The target is 3-hydroxyacyl-ACP dehydratase from unclassified Motilimonas.

Target sequence: MTDYPELIHTKIINEHQAELSLTMPTSLRYFDGHFAASPILPGVAQIEFVMFYGRTVLLLDRTFAGMEVIKFQQLIKPDTQIQLDLKFDPSKSKLYFCYHSDQGLHASGRILLS

Starting minibinder: MKLVAVIESEDMEVYIFKNKKGDYYFVEFYKGKPAIYFKMDKEGKVKEIRVVTHKEAYKVIKELEKEN

Modelled complex:
């Protein structure tokens, strides 16, 4: 079991913005029992991963303080190659995120940091 | 406990609650499948995962809503 996606490629745009290529391996703990014949990445995991990569890729040293404008448009399944776009706005202390693939938009929203 | 969001799409419905300590609780429904309950701590890390029936999920939502 693994706790986080496989990070395939990182493109640093600038100090506040990155584009990540991810895969969701079948060994990811969020697929265990969720659901046997049809594994689906939970919405909560998508939020957790945004915070994780905000800290590890954008080197954000701020505290999770909330979320807003969250949308889950398409399910994320195992072995799908997913792009995660991150953009931090330091003036508003918000981390914007968007998951997308060749199937279109999967999820988006904003994390409030303090 | 405060209801933060209800997010609906064709395939899923998510209820998000926040307690006074800053922990979040997600109750996620999937079409034709069991529901899932999650606890996310105030630092944004998932600490608890439980697959539940829809009946149990609605009980959890009522308990989380504690605003009478």
């Amino acid at each position: 079991m693994t706790d986080y996606p496989e990070l395939i490629h990182t493109k640093i745009i600038n100090e506040h913005q990155a584009e990540l290529s991810l895969t969701m391996p079948t060994s990811l703990r969020y697929f265990d029992g969720h659901f046997a014949a049809s594994p689906i990445l939970p919405g909560v995991a998508q939020i957790e991963f945004v915070m994780f990569y905000g800290r590890t890729v954008l080197l954000l040293d701020r505290t999770f303080a909330g979320m807003e404008v969250i949308k889950f448009q398409q399910l994320i399944k195992p072995d799908t190659q997913i792009q995660l776009d991150l953009k931090f706005d330091p003036s508003k202390s918000k981390l914007y995120f968007c998951y997308h693939s060749d199937q279109g938009l999967h999820a988006s929203g904003r994390i409030l940091l303090s | 406990m405060k209801l933060v969001a209800v997010i609906e799409s064709e395939d899923m419905e998510v209820y998000i609650f926040k307690n006074k300590k800053g922990d979040y609780y997600f109750v996620e429904f999937y079409k034709g499948k069991p529901a899932i309950y999650f606890k996310m701590d105030k630092e944004g890390k998932v600490k608890e995962i439980r697959v539940v029936t829809h009946k149990e999920a609605y009980k959890v939502i009522k308990e989380l809503e504690k605003e009478n």

All the structures and binding effects below came from computation, and none was measured.

Round 1 made Lys33→Trp + Lys45→Trp in the binder, and predicted binding fell sharply. Lys33 had rested against the target's Phe35 and Ile40. Tryptophan kept Phe35 but traded Ile40 for Ala37 and Ser38, while the other tryptophan settled against target Tyr4 and Glu48, which Lys45 had only grazed. These loop positions may suit bulky rings poorly, though either mutation could have caused the drop.

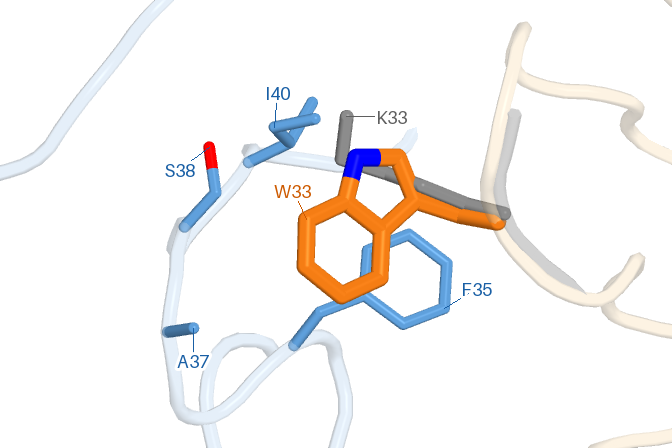
Lys33→Trp near target Phe35, Ala37, Ser38 and Ile40, with the old side chain in gray, the new one in orange and target residues in blue. The close-ups each come from a single predicted structure, whose polar contacts are dashed; the text goes by what most predictions agree on, which may be fewer bonds.

Round 2 tested Met12→His + Ile16→Leu, and predicted affinity went down. Histidine touched target Phe72, as methionine had, and leucine firmed up a faint contact with target Met67. However, the binder's Asp11 lost touch with target Leu75. A polar ring may be a poor neighbour for the greasy Phe72, but the pair was never separated.

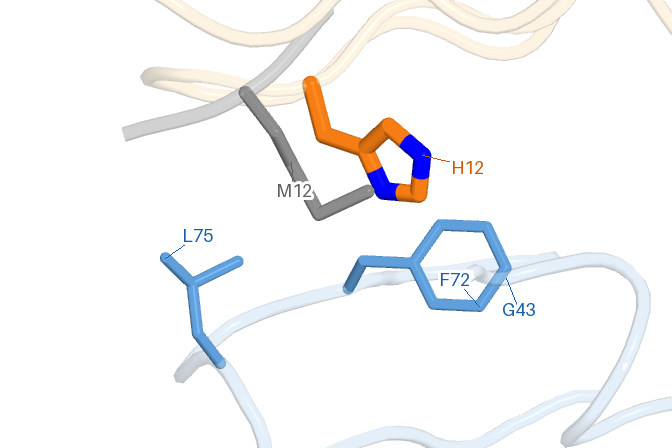
Met12→His with target Gly43, Phe72 and Leu75.

Once round 3 made Lys33→Thr + Val51→Leu, the binder was expected to grip about as tightly as the running best, still the starting design. The short threonine kept target Phe35 and let go of Ile40. Leucine only brushed target Gly33, His34 and Phe35, where valine had sat against His34. Neither lost contact seemed essential.

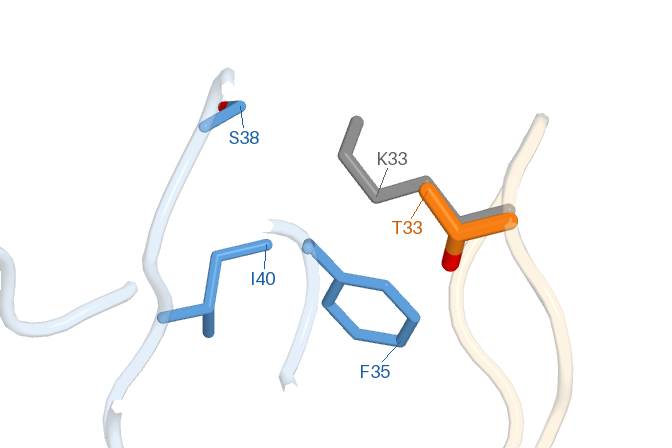
Lys33→Thr with target Phe35, Ser38 and Ile40.

With Ser9→Phe + Val14→Trp in place for round 4, modelled binding was weaker. Phenylalanine lay against target Phe72 and Gln73 but could not make serine's hydrogen bond to the Phe72 backbone. Tryptophan reached beyond Phe72 to target Gly43, Val44, Ile47 and Met67.

The binder's Lys42 gained a backbone hydrogen bond to target Phe64, while its Ile7, Asp11 and Tyr24 lost contact with target Phe72, Leu75 and Met67, respectively. The big rings may have crowded out their neighbours, and the missing bond at position 9 may have added to the cost.

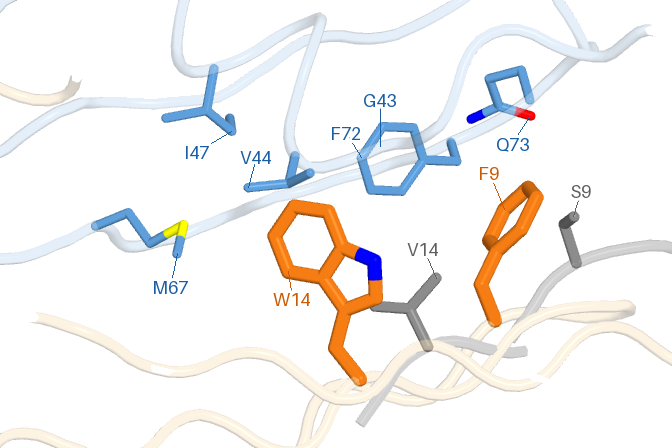
Val14→Trp and Ser9→Phe with target Gly43, Val44, Ile47, Met67, Phe72 and Gln73.

Round 5 made Glu28→Leu + Tyr30→Ile, and predicted binding dropped steeply. The binder's Glu28 had hydrogen-bonded to the backbone of target Gly43 and Val44, and its Tyr30 had covered target Phe35, Ile40 and Leu75. The mutant could not be placed on the target with confidence, so its contacts were unknown.

Gly43 and Val44 begin a helix, where exposed backbone NH groups welcome a carboxylate. Leucine cannot fill that role, and isoleucine lacks tyrosine's broad face, so either loss could have mattered.

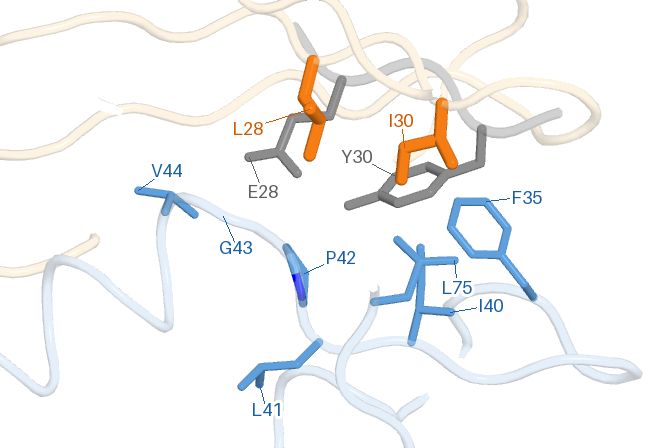
Tyr30→Ile and Glu28→Leu with target Phe35, Ile40, Leu41, Pro42, Gly43, Val44 and Leu75.

Round 6 tested Lys33→Gln + Gly44→Ala, and predicted affinity rose sharply. Glutamine kept target Phe35 and released Ile40. Glycine had hardly reached target Glu48 and Phe64, whereas alanine's methyl group nestled against Met51 and Phe64, plausibly filling a small hydrophobic gap and steadying the loop.

Elsewhere, the binder's Ile7 picked up target Lys71, while its Tyr30 and Met40 lost target Leu75 and Glu48, respectively. Both mutations were carried forward in the new running best.

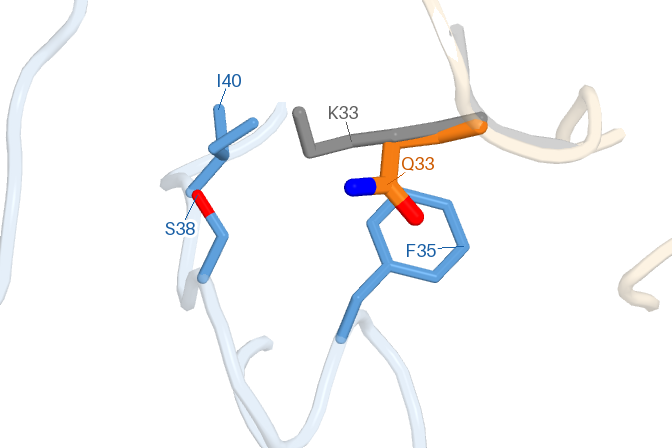
Lys33→Gln with target Phe35, Ser38 and Ile40.

Once round 7 made Gln33→Lys + Val51→Ile, the expected grip was about as tight as the running best's. Lysine regained target Ile40, and isoleucine leaned on target Gly33, which valine had only skimmed. Neither was kept. Since restoring lysine cost nothing obvious, Ala44 was the likelier source of the previous gain, unless Ile51 masked a loss here.

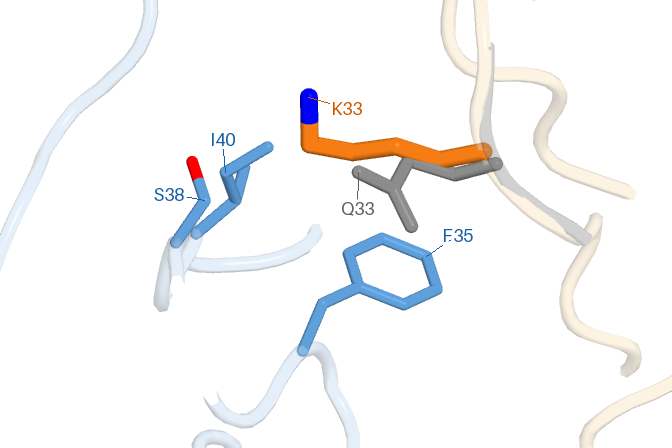
Gln33→Lys with target Phe35, Ser38 and Ile40.

With Ser9→Asn + Ile36→Phe in place for round 8, modelled binding was stronger. Asparagine preserved serine's hydrogen bond to the backbone of target Phe72 and added one to that of Gln73. Phenylalanine extended isoleucine's contact with target His34 and Phe35 to Gly33. The binder's Ile16 also settled onto target Met67, and its Tyr30 and Met40 recovered Leu75 and Glu48.

An amide suits exposed backbone, and a flat ring suits an aromatic loop, so either mutation may have helped. Both joined the running best.

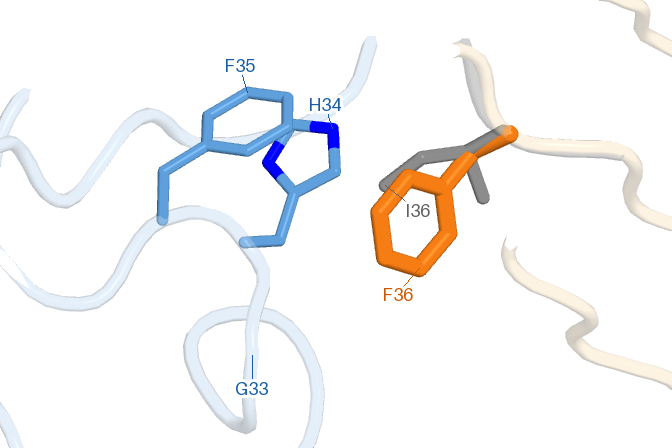
Ile36→Phe with target Gly33, His34 and Phe35.

Round 9 made Met12→Ala + Asp41→Asn, and predicted binding stayed put. Alanine gave up methionine's contact with target Phe72, asparagine grazed target Phe64 as aspartate had, and the binder's Lys18 gained a hydrogen bond to the backbone of target Ala65. Met12 therefore looked dispensable, suggesting that round 2 suffered from something other than its removal.

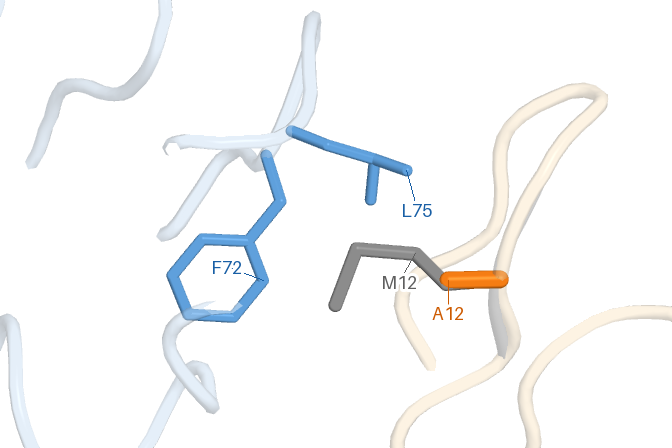
Met12→Ala with target Phe72 and Leu75.

Round 10 tested Met40→Phe + Lys42→Gly, and predicted affinity plunged. Met40 had fitted among target Val44, Ile47, Glu48 and Phe64, and Lys42 had brushed Phe64. Neither replacement held a lasting contact. The binder shifted, and its Ile7, Ile16 and Phe26 came away from target Lys71, Met67 and Ile47, respectively. A rigid ring may not fit where flexible methionine did, though glycine could also have loosened the loop.

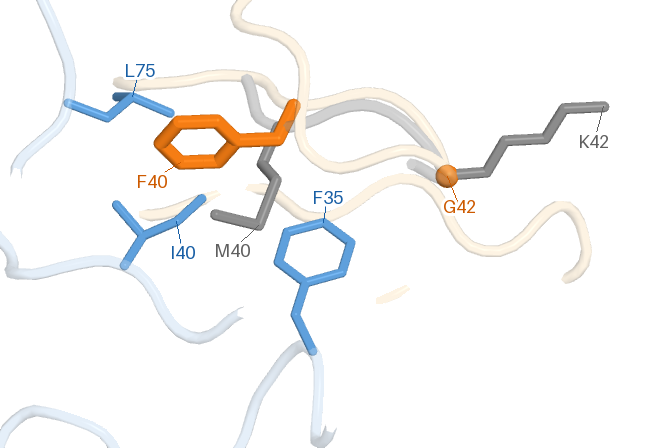
Met40→Phe and Lys42→Gly, with the old binder laid onto the new pose and target Phe35, Ile40 and Leu75 drawn.

Once round 11 made Tyr37→Leu + His54→Arg, the binder was expected to hold on about as well as the running best. Neither the strand position nor the helix position engaged the target before or after, which probably explained the indifference. The binder's Met40 lost target Glu48 at no evident cost.

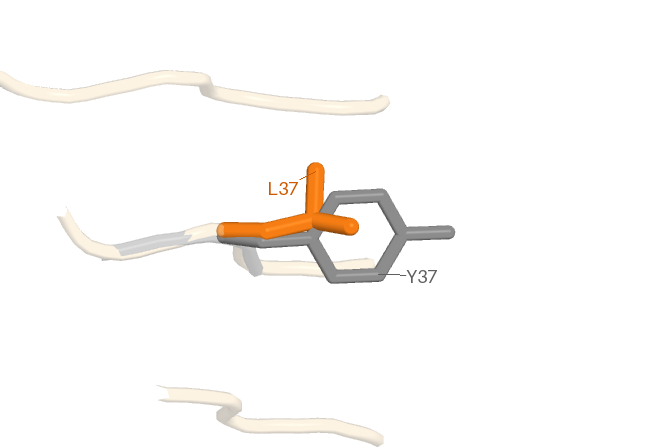
Tyr37→Leu, with no target residue near enough to draw.

With Lys2→Glu + Ala57→Gly in place for round 12, modelled binding was about the same. Both positions lay away from the interface. The binder's Asn9 lost its hydrogen bond to the backbone of target Gln73, hinting that this extra bond contributed little.

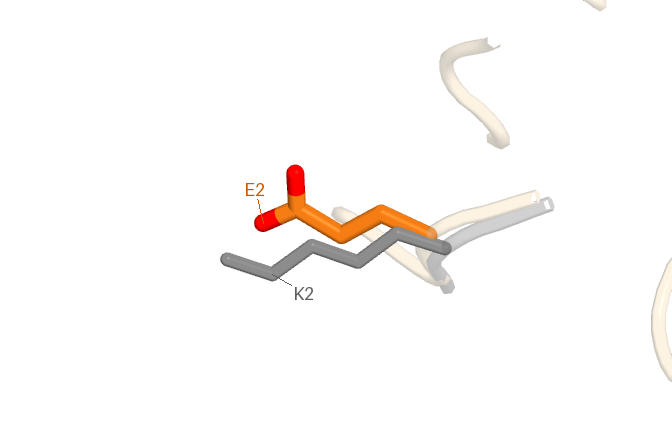
Lys2→Glu, with no target residue within drawing range.

Round 13 made Lys47→Val + Glu65→Lys, and predicted binding held level. Neither the old nor the new side chains had a stable contact with the target, and changing charges at these positions seemed to matter little.

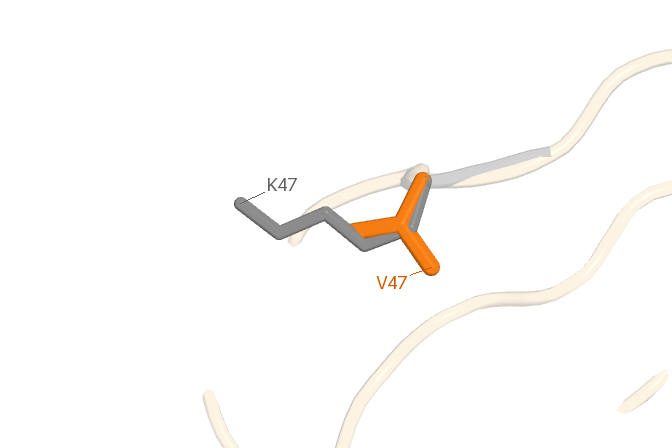
Lys47→Val, with no target residue close enough to show.

Round 14 tested Asp41→Val + Glu43→Asp, and predicted affinity fell a long way. Valine lost aspartate's faint touch on target Phe64, while position 43 kept its backbone hydrogen bond to target Arg55. So small a contact change did not explain the result. Aspartate and asparagine often stabilize turns, so valine at 41 may have disturbed the adjoining binder loop, but Asp43 could also have contributed.

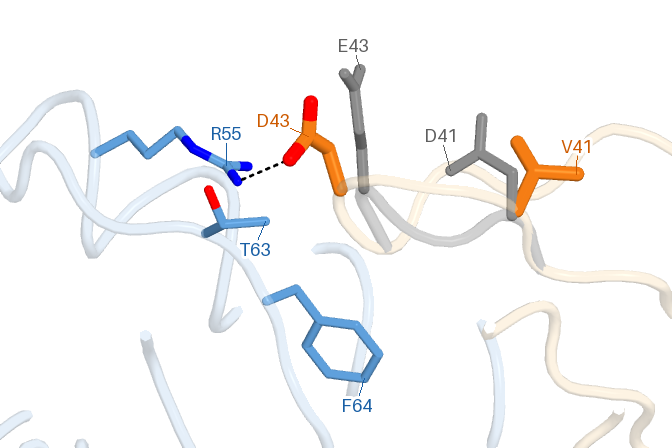
Glu43→Asp and Asp41→Val with target Arg55, Thr63 and Phe64.

Once round 15 made Glu43→Gln + Val46→Gln, the expected grip was far looser than the running best's. Position 43 again kept its backbone bond to target Arg55. Val46 had sat against target Tyr30, Val44 and Glu48, with its backbone bonded to Arg29 and Glu48. Glutamine retained Tyr30 and the Glu48 bond, and now bonded to Arg29 through its side chain, but no longer lay against Val44 or Glu48.

The binder's Ile49 also lost target Tyr30, although its Tyr24 and Glu28 gained contact with target Gly66 and Gly43. Position 46 probably needed a compact nonpolar side chain, though removing the negative charge near Arg55 may have hurt too.

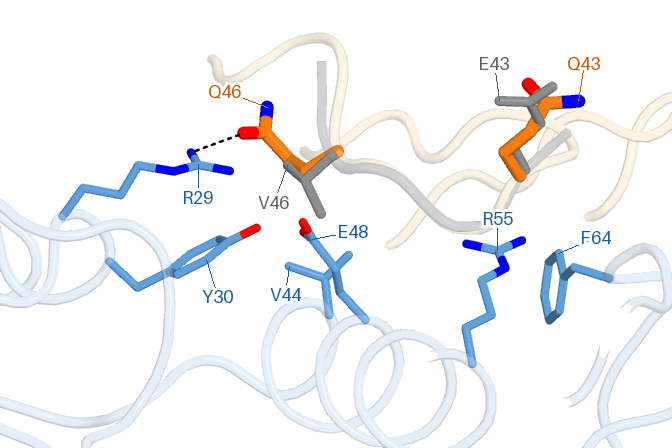
Val46→Gln and Glu43→Gln with target Arg29, Tyr30, Val44, Glu48, Arg55 and Phe64.

With Met40→Gln + Asp41→Glu in place for round 16, modelled binding was much weaker. Of methionine's target partners, glutamine kept only Val44, while position 41 still just skimmed Phe64. The backbone bonds from the binder's Glu43 and Val46 to target Arg55, Arg29 and Glu48 all vanished.

New contacts from the binder's Ile16 to target Ile70, and from its Tyr24 to target Gly66 and the Met67 backbone, did not compensate. A polar amide likely suited methionine's mostly greasy pocket poorly, although Glu41 was never tested alone.

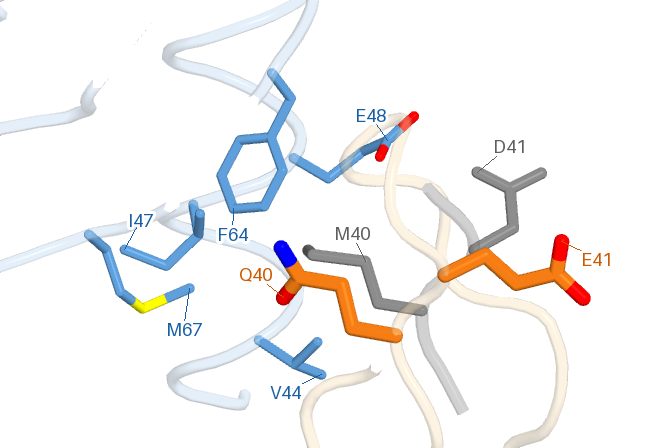
Met40→Gln and Asp41→Glu with target Val44, Ile47, Glu48, Phe64 and Met67.

Round 17 made Tyr30→Phe + Lys45→Asp, and predicted binding went down steeply. Phenylalanine kept target Ile40 and Leu75 but lost His34 and Phe35. Aspartate put a negative charge beside target Glu48, where lysine had offered a positive one. The binder's Phe38 gained target Tyr30, but its Ile7 and Phe36 lost target Lys71 and His34. Charge repulsion and poorer coverage of the aromatic loop were both plausible causes.

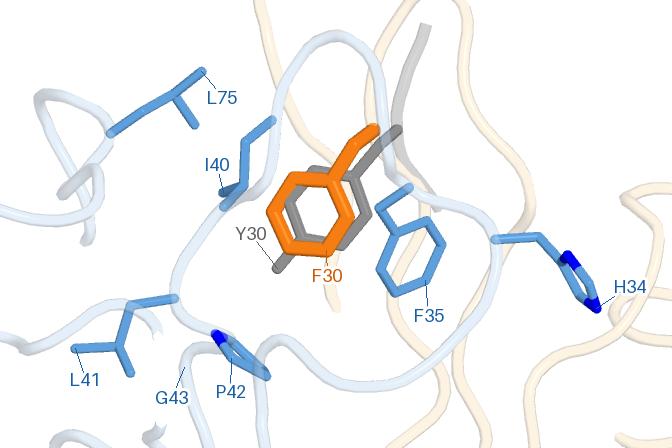
Tyr30→Phe with target His34, Phe35, Ile40, Leu41, Pro42, Gly43 and Leu75.

Round 18 tested Pro34→Val + Ala44→Thr, and predicted affinity declined. Valine lost proline's contact with target Phe35. Threonine kept target Met51 and Phe64 and added a hydrogen bond to Arg55.

The binder's Tyr30 and Gln33 gained bonds to the backbone of target Gly43 and Ser38, and its Phe38 reached target Tyr30. However, the binder's Tyr30 left target His34 and Phe35, and its Ile16 left Met67. The new hydrogen bonds apparently could not offset the lost packing or the loss of proline's rigidity.

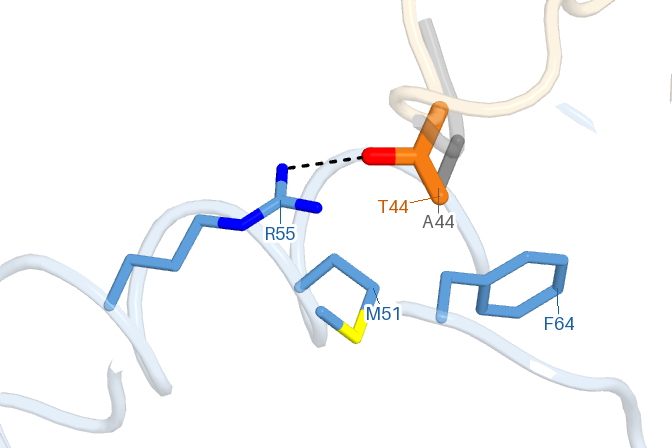
Ala44→Thr with target Met51, Arg55 and Phe64.

Once round 19 made Glu43→Asp + Ala44→Met, the binder was expected to grip more loosely than the running best. The backbone bond to target Arg55 survived. Methionine reached past target Met51 and Phe64 to Ile47, but the binder's Met40 lost Phe64, suggesting that the two methionines competed for space. Asp43, which also appeared in round 14, may have shared the blame.

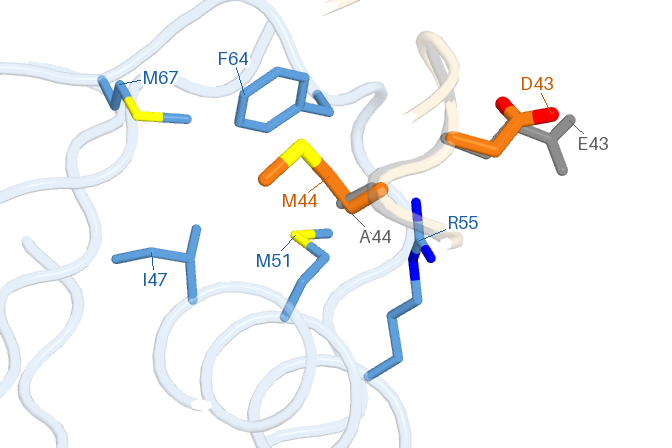
Ala44→Met and Glu43→Asp with target Ile47, Met51, Arg55, Phe64 and Met67.

The best design overall was the one from round 8, carrying Ser9→Asn + Lys33→Gln + Ile36→Phe + Gly44→Ala. It was predicted to bind far better than the starting design, with a confidently modelled interface.

Final sequence: MKLVAVIENEDMEVYIFKNKKGDYYFVEFYKGQPAFYFKMDKEAKVKEIRVVTHKEAYKVIKELEKEN

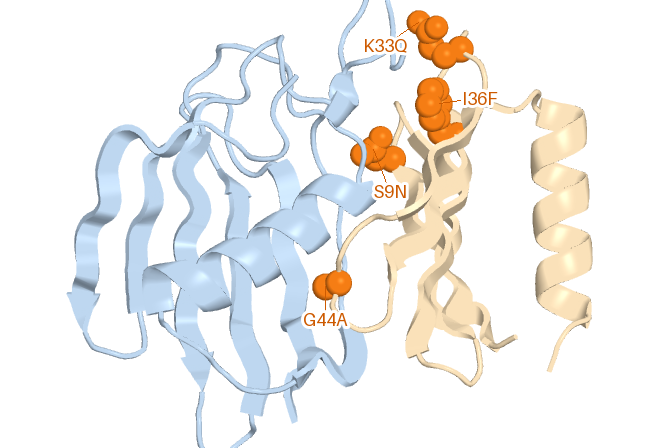
The whole final complex, with the target in pale blue, the binder in pale orange and side chains that differ from the start as orange spheres.

Mutations always came in pairs, so preferences at single positions remained inferences. Along the target's Val44, Ile47, Met51 and Phe64, the predictions favored closely fitted nonpolar side chains: flexible methionine at binder position 40, small alanine at 44 and compact valine at 46. The backbone of binder residues 43 and 46 secured this region to target Arg55, Arg29 and Glu48. The binder's Tyr24, Phe26 and Phe38 lined the same face but were never varied.

At the target's His34 and Phe35, the predictions favored tyrosine at binder position 30, proline at 34 and phenylalanine at 36. Exposed target backbone was best met by polar partners, with glutamate at 28 for Gly43 and Val44 and asparagine at 9 for Phe72, whose ring lay against the binder's Ile7 and Val14.

The predictions argued against bulky rings at binder positions 9, 14, 33, 40 and 45, polar replacements at 40 and 46, anything larger than alanine at 44, and a negative charge beside target Glu48. They also favored keeping Glu43, with aspartate or asparagine at 41. Position 51, modest side chains at 33 and positions away from the interface offered more freedom. Extra contacts often failed to help when they came at the expense of existing ones.